Mutations at the interface of an antibody Fv with a very-short-patch-repair endonuclease

The binder, an antibody Fv, covers a mostly helical surface of a very-short-patch-repair endonuclease from Hyphomicrobiales. One helical stretch presents arginines, glutamates and two adjacent tyrosines, while a second stretch and a nearby loop add acidic and hydrophobic side chains. Every structure and binding outcome described here is computed rather than measured.

Target sequence: MRKRMTAGEQKLWSELREFRRYYGIHVRKQAPIGPYVVDFVIHDKGLVVEVDGEHHCLPDQIMSDRRRDEWLAGQGYRVLRLTTGELGESFDGCIEEILKEIGLMK

Starting Fv: VH: QVQLVQSGAEVKKPGASVKVSCKGSGYSFTDNFIHWVRQAPGQRLEWIGEIYPQDGDTKYNQKFKGRVTLTVDISASTAYMELSSLRSEDTAVYYCARTNVEHVINGVDIWGQGTLVTVSS VL: DVVMTQSPLSLPVTPGEPASISCRSSQSLRYRYLPGRLNWYLQKPGQSPQLLIYGVSNRASGVPDRFSGSGSGTDFTLKISRVEAEDVGVYYCMQDVRTPYTFGQGTKVEIK

In silico complex, binder last:
Amino acid sequence: MRKRMTAGEQKLWSELREFRRYYGIHVRKQAPIGPYVVDFVIHDKGLVVEVDGEHHCLPDQIMSDRRRDEWLAGQGYRVLRLTTGELGESFDGCIEEILKEIGLMK
Amino acid sequence: QVQLVQSGAEVKKPGASVKVSCKGSGYSFTDNFIHWVRQAPGQRLEWIGEIYPQDGDTKYNQKFKGRVTLTVDISASTAYMELSSLRSEDTAVYYCARTNVEHVINGVDIWGQGTLVTVSS
Amino acid sequence: DVVMTQSPLSLPVTPGEPASISCRSSQSLRYRYLPGRLNWYLQKPGQSPQLLIYGVSNRASGVPDRFSGSGSGTDFTLKISRVEAEDVGVYYCMQDVRTPYTFGQGTKVEIK
Repeated sequence: MRKRMTAGEQKLWSELREFRRYYGIHVRKQAPIGPYVVDFVIHDKGLVVEVDGEHHCLPDQIMSDRRRDEWLAGQGYRVLRLTTGELGESFDGCIEEILKEIGLMK
Repeated sequence: QVQLVQSGAEVKKPGASVKVSCKGSGYSFTDNFIHWVRQAPGQRLEWIGEIYPQDGDTKYNQKFKGRVTLTVDISASTAYMELSSLRSEDTAVYYCARTNVEHVINGVDIWGQGTLVTVSS
Repeated sequence: DVVMTQSPLSLPVTPGEPASISCRSSQSLRYRYLPGRLNWYLQKPGQSPQLLIYGVSNRASGVPDRFSGSGSGTDFTLKISRVEAEDVGVYYCMQDVRTPYTFGQGTKVEIK
């Protein structure tokens, strides 16, 4: 079941979907990869971008995230985790980090 | 060879609609934006909108809000522009063109031959 | 809407002479780490527009090296180092950063 995107996630998606227009880079939202549905993926670059809410510091969530990230790494995907706070405080910084991860900023 | 081939000229009365087709060949149709641009006699080029064929996503010039619809038929590698409620000032040559996003970040690089649409009483 | 303003609007030239066309945008055309989103087209008489320069300064495939583009932000220039008879037509700049994408008025280049 797909989760409803937050305002920060919607703002991020509005920028990421333009990557195909400006960089030739396809970003998929809420994409299935094996047993998981990830917030965003760039398959051609092996990058998953996850937006974490306020409850991701709980111990059970940290362990579940580690298992998920390890499985994704085994499939050739790196995981970049951004918080809703980071998106709110430094949206352009988050975009720059993604551009660095996919090799468009050096 | 990469090319875009458009449907033939049209003569319409005010209030009618027109649908112009644009068939792409020689490239990956679904992975490249299709733009629609018009040029009235003696006027500058005017962007109407764009469509991404893979998912049908569109952007429109608000000047044409409610009158233009862009669609694609992927199986036929063909894009369509429908303009409704035609007025005499819609008389123009209508072009389709593509943005090659596979190896060039920007640039509308290949243009169709143009379709003259004449709106007259 | 971003307004694109070209100068001059008419440019009579002698073959072999250099030519220069200016394009100014009402807003900056920068997008992230791209140098600018400004394209140049030539529309020869009776033909569709053809791409000359994309991304401010990159020549499109098959475009002779006598064509060059430069500029940044809001001010851009197309130069033709030596105009040839085949270069006659109307030149347009275009921005594709902000919708609606917009073109300049055109610069008519003709042999005098």

Residues are numbered sequentially along each chain, not by an antibody scheme. At the start, heavy-chain E50, D55 and D57 form salt bridges with the arginine cluster of target R17, R20 and R21. The first light-chain binding loop, CDR-L1, covers target Y22 and Y23 and reaches the second helical stretch. Each mutant is compared with its parent, the best design up to that point.

Mutant 1. The predicted consequence of heavy-chain F33V with light-chain L34T is greatly weakened binding. In the parent, heavy-chain F33 lies against target R20 and R21, and light-chain L34 against target Y22 and Y23. The mutant cannot be placed reliably on the target. A smaller side chain at one site and a more polar one at the other probably remove useful packing.

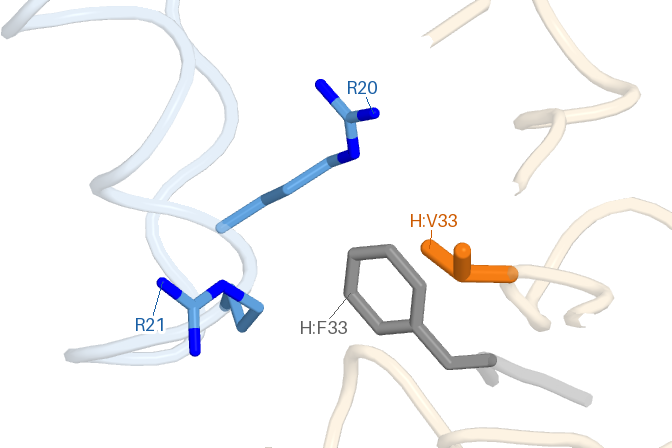
Heavy-chain F33V beside target R20 and R21, with the old side chain gray, the new one orange and target residues blue. Here and below, any dashes link polar atoms that lie close in one sampled model; only those that persist from model to model count as bonds in the text.

Mutant 2. With heavy-chain Y52F and light-chain D96S, the modelled hold on the target is essentially unchanged, and the parent stays. Phenylalanine keeps the contacts with target R20 and H26, suggesting that the hydroxyl is dispensable. Light-chain D96 only grazes target Y22, and serine makes no lasting contact. Light-chain Y101 also loses its hydrogen bond to target R21.

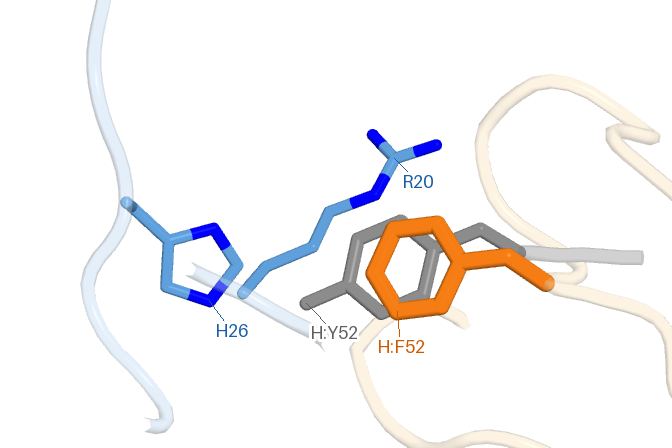
Heavy-chain Y52F beside target R20 and H26.

Mutant 3. Once heavy-chain D57E and light-chain R32Y and Y33G are introduced, binding is expected to stay about level with the parent. Glutamate preserves the salt bridges to target R17 and R20. Light-chain Y32 trades salt bridges with target E15 and D92 for a hydrogen bond to D92 and broader packing, while glycine gives up contacts with target E96, L99 and M105. Gains and losses may cancel, and none of the three is kept.

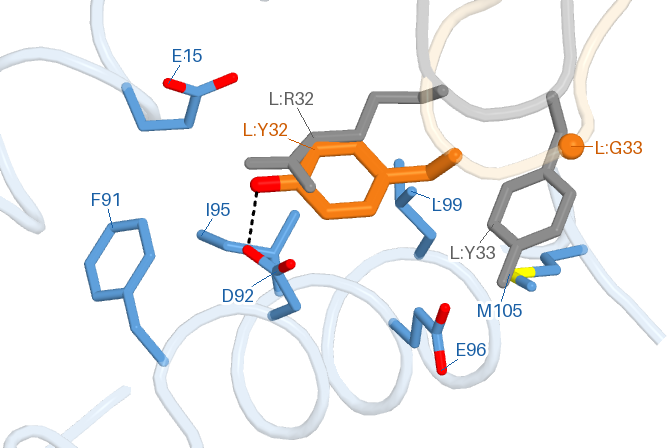
Light-chain R32Y and Y33G beside target E15, D92, I95, E96, L99 and M105.

Mutant 4. Binding after heavy-chain E50F and light-chain Y101R is predicted to be far weaker. Both parent residues engage target R21, the glutamate by a salt bridge and the tyrosine by a hydrogen bond. No dependable bound arrangement emerges, plausibly because R21 loses its counter-charge and faces another arginine.

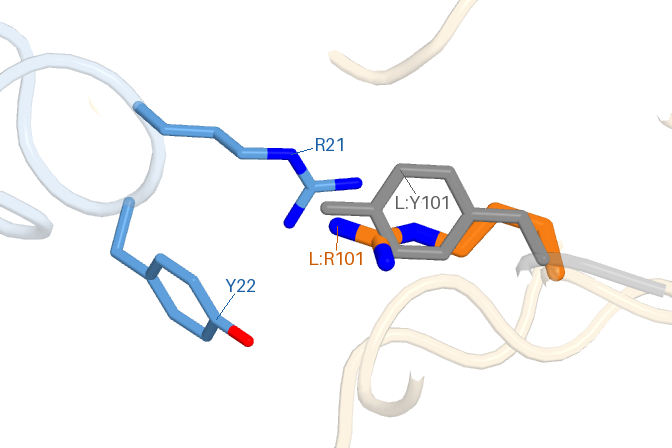
Light-chain Y101R beside target R21 and Y22.

Mutant 5. The computed consequence of heavy-chain Y52L with light-chain L34V and D96Y is roughly preserved binding, so the parent stands. Leucine keeps target R20 but loses H26, valine keeps target Y23 but loses Y22, and the new tyrosine finds no stable partner. Gains elsewhere, including a salt bridge from heavy-chain D57 to target R21, may compensate.

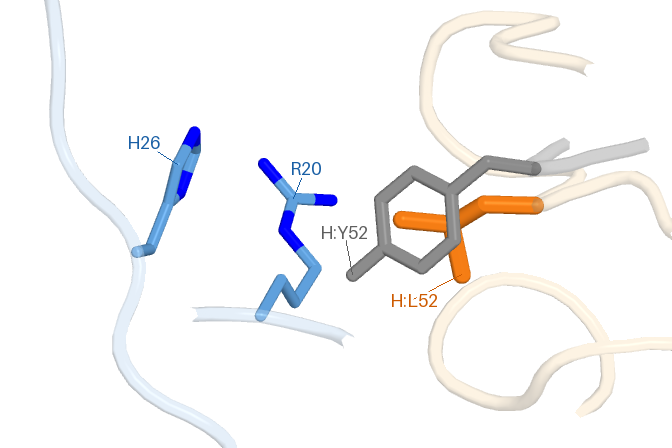
Heavy-chain Y52L beside target R20 and H26.

Mutant 6. With heavy-chain D55N and D57T, the predicted hold loosens sharply. In the parent, both aspartates pair with target R20, and D57 also pairs with target R17. The replacements are polar but neutral, and the mutant's position on the target becomes uncertain. The arginine cluster appears to need negative charge in this loop.

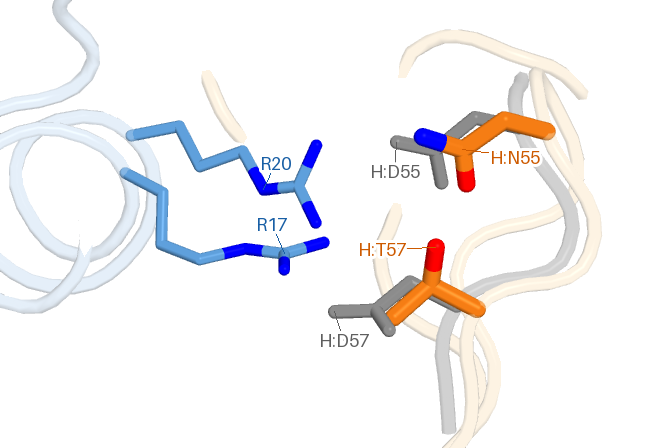
Heavy-chain D55N and D57T, laid onto the parent's pose, beside target R17 and R20.

Mutant 7. Once heavy-chain F33Y and light-chain R37Q and V97L are made, binding is expected to increase, and this mutant becomes the parent. The tyrosine retains ring contact with target R20 and R21 and adds a hydrogen bond to R20. Glutamine still rests on target Y22, whereas light-chain position 97 loses its backbone hydrogen bond to that residue. The added bond and the removal of positive charge near an arginine-rich surface could both help, but neither is tested alone.

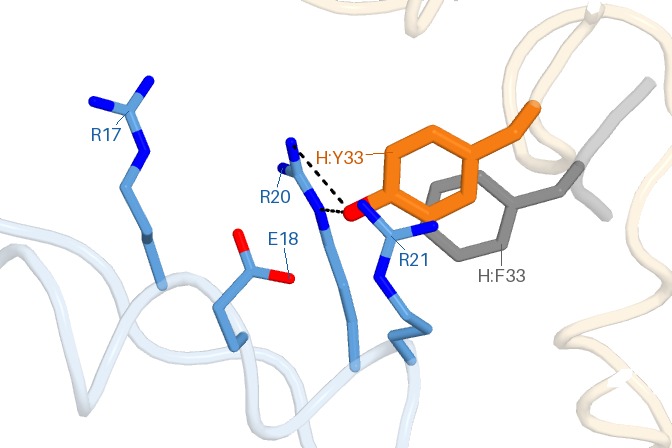
Heavy-chain F33Y beside target R17, E18, R20 and R21.

Mutant 8. Binding after heavy-chain D55K and light-chain R32L is computed to be much weaker. Lysine puts a positive charge where aspartate pairs with target R20, and leucine cannot reproduce the arginine's salt bridges to target E15 and D92. Either change could explain why no well-defined complex is obtained.

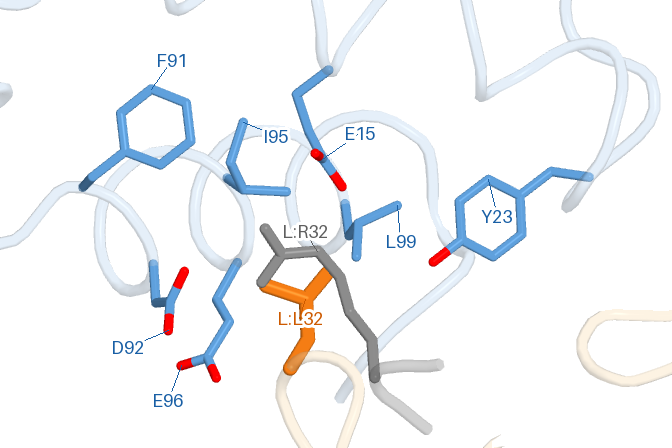
Light-chain R32L beside target E15, D92 and I95.

Mutant 9. The predicted consequence of heavy-chain V104Q with light-chain R32I is weakened binding. Glutamine adds a hydrogen bond to the backbone of target Y23. Isoleucine contacts target I95 and L99 and bonds to Y23 through its own backbone. These contacts apparently fail to repay the lost salt bridges to target E15 and D92.

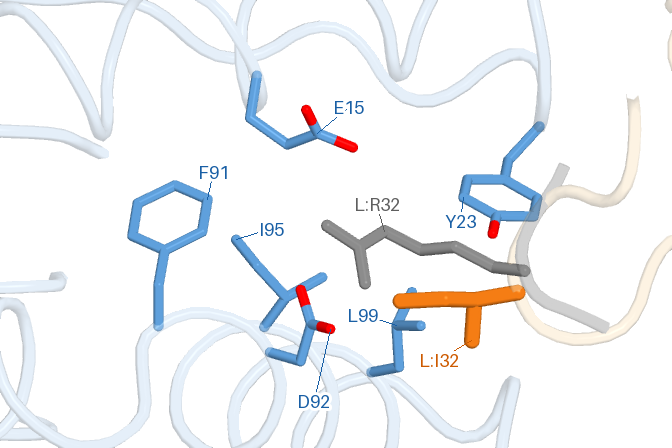
Light-chain R32I beside target E15, Y23, D92, I95 and L99.

Mutant 10. With heavy-chain D57E and light-chain R32Y, the modelled hold tightens, and both mutations are carried forward. Glutamate keeps the salt bridge to target R17 but not to R20. Tyrosine gives up the arginine's salt bridges, yet hydrogen-bonds to target D92 and lies along D92, I95, E96 and L99, suiting a patch that is both acidic and hydrophobic. The same pair brings no net gain in mutant 3, perhaps because of the accompanying glycine, although the parents also differ.

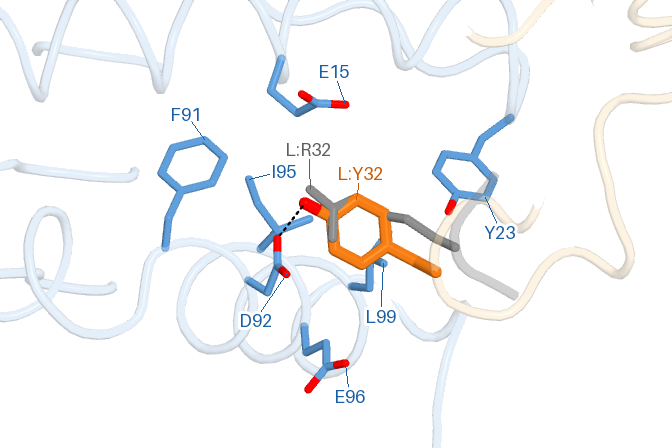
Light-chain R32Y beside target E15, D92, I95, E96 and L99.

Mutant 11. Once light-chain Y33N and Y101T are added, binding is expected to increase, giving a new parent. Beforehand, light-chain Y33 rests only on target M105. Asparagine keeps that contact and adds hydrogen bonds to target Y23 and the backbone of L104. Threonine gives up only a marginal contact with target R21. The new bonds are a likely source of the gain, though the two mutations are not separated.

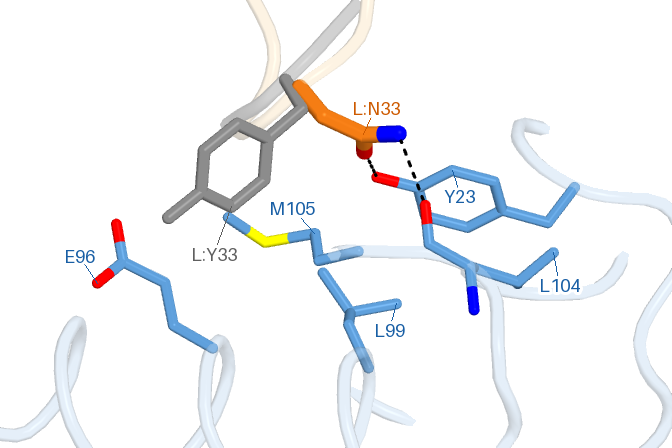
Light-chain Y33N beside target Y23, L104 and M105.

Mutant 12. Binding after light-chain Y32R and Q37Y is predicted to be far weaker. Arginine recovers the salt bridges to target E15 and D92 but loses the ring's packing against D92, E96 and L99. Light-chain Y37 gains a hydrogen bond to the backbone of target Y22, while light-chain D96 loses its backbone bond to that residue. Broad packing may be worth more here than exposed salt bridges, and the bulkier Y37 may also disturb its neighbours.

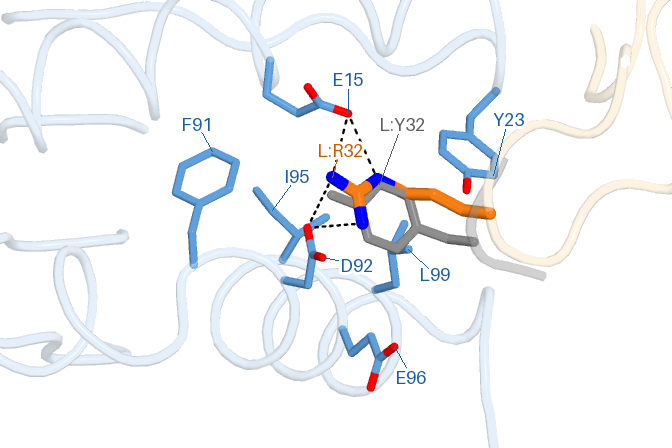
Light-chain Y32R beside target E15, D92, I95, E96 and L99.

Mutant 13. The computed consequence of heavy-chain Y33V and Y52A with light-chain L34M is greatly weakened binding. Valine and alanine still touch target R20, but both rings and a hydrogen bond to it are gone. Methionine leaves target Y22 and reaches L99 and L104. The Fv shifts, gaining hydrogen bonds to target H26 and losing both of those made by light-chain N33. The cost may therefore be spread across the interface.

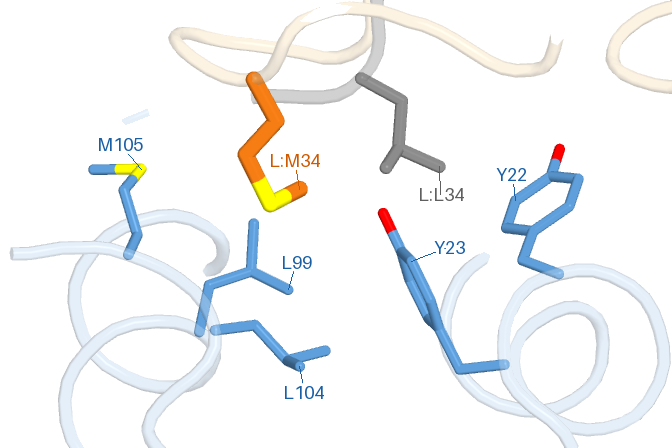
Light-chain L34M beside target Y22, Y23, L99 and L104.

Mutant 14. With light-chain Y31T and L34W, the predicted hold loosens severely. Both parent residues lie against target Y22 and Y23, and light-chain Y31 also hydrogen-bonds to target E15. No reliable placement is found for the mutant. Threonine may be too short to keep these contacts, and tryptophan too large for the leucine's site.

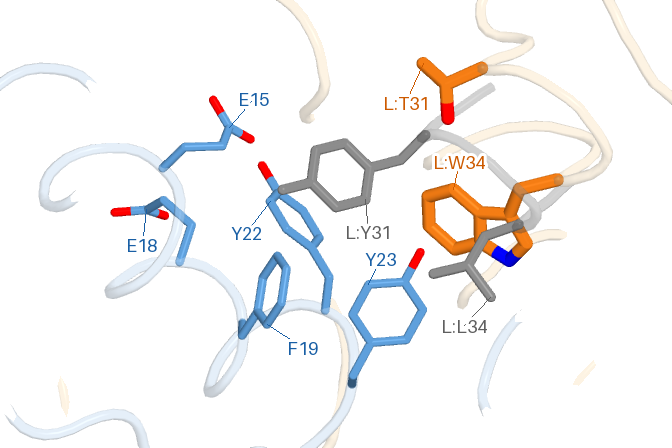
Light-chain Y31T and L34W, laid onto the parent's pose, beside target E15, Y22 and Y23.

Mutant 15. Once heavy-chain Y33F and light-chain L97G are made, binding is expected to stay about level, and the parent is retained. Phenylalanine keeps the packing against target R20 and R21 without the hydrogen bond. Glycine bonds through its backbone to target Y22, and heavy-chain E57 gains a salt bridge to target R20. Either the hydroxyl matters little or these gains offset its loss.

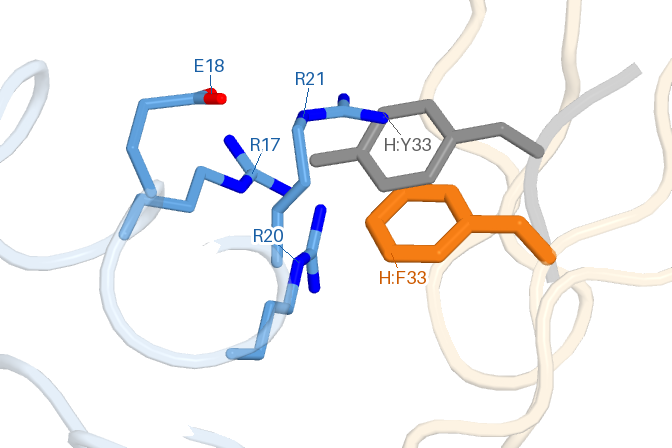
Heavy-chain Y33F beside target R17, E18, R20 and R21.

Mutant 16. Binding after heavy-chain Y52F, V101T and V104P is predicted to be about the same, and the mutations are not adopted. Phenylalanine and threonine both remain against target R20, although heavy-chain position 101 loses its backbone hydrogen bond to target H26. Proline merely brushes target Y23. The largely conserved packing probably explains the tolerance.

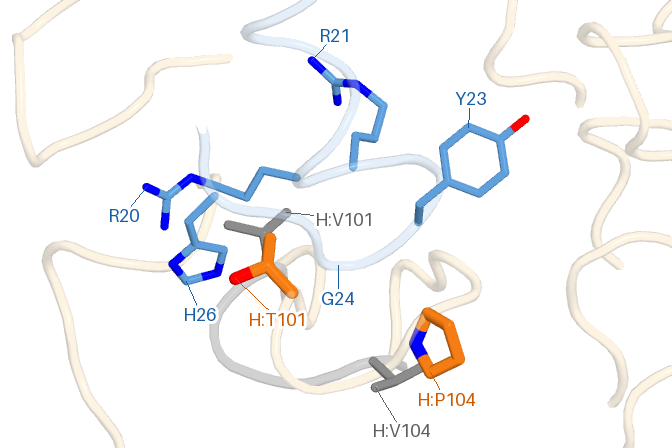
Heavy-chain V101T and V104P beside target R20, Y23 and H26.

The best design overall is mutant 11, which has a confidently modelled interface and is predicted to bind far better than the starting Fv. It carries heavy-chain F33Y and D57E and light-chain R32Y, Y33N, R37Q, V97L and Y101T.

Final Fv: VH: QVQLVQSGAEVKKPGASVKVSCKGSGYSFTDNYIHWVRQAPGQRLEWIGEIYPQDGETKYNQKFKGRVTLTVDISASTAYMELSSLRSEDTAVYYCARTNVEHVINGVDIWGQGTLVTVSS VL: DVVMTQSPLSLPVTPGEPASISCRSSQSLRYYNLPGQLNWYLQKPGQSPQLLIYGVSNRASGVPDRFSGSGSGTDFTLKISRVEAEDVGVYYCMQDLRTPTTFGQGTKVEIK

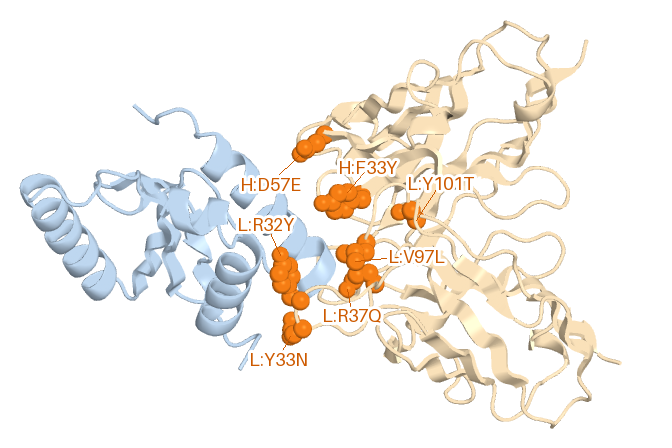
The whole final complex, with the target pale blue, the binder pale orange and side chains that differ from the start as orange spheres.

Around the target's arginine cluster, the predictions favor acids and aromatic rings. Heavy-chain E50 pairs with target R21 and heavy-chain E57 with target R17, while heavy-chain K59 meets target E18. Tyrosine or phenylalanine at heavy-chain 33 covers target R20 and R21, supported by a ring or leucine at heavy-chain 52.

On the light chain, the predictions favor Y31 and a medium-sized aliphatic residue at 34 against target Y22 and Y23, with glutamine at 37 alongside. They also favor tyrosine at light-chain 32 along target D92, I95, E96 and L99, and asparagine at light-chain 33 linking target Y23 to the L104 backbone.

The changes to avoid are inferred from combined mutations. They include neutralizing or reversing the heavy-chain acids, adding positive charge near target R21, and shrinking the rings at heavy-chain 33 or light-chain 31. A purely aliphatic side chain at light-chain 32, or threonine, methionine or tryptophan at light-chain 34, likewise accompanies weaker predicted binding.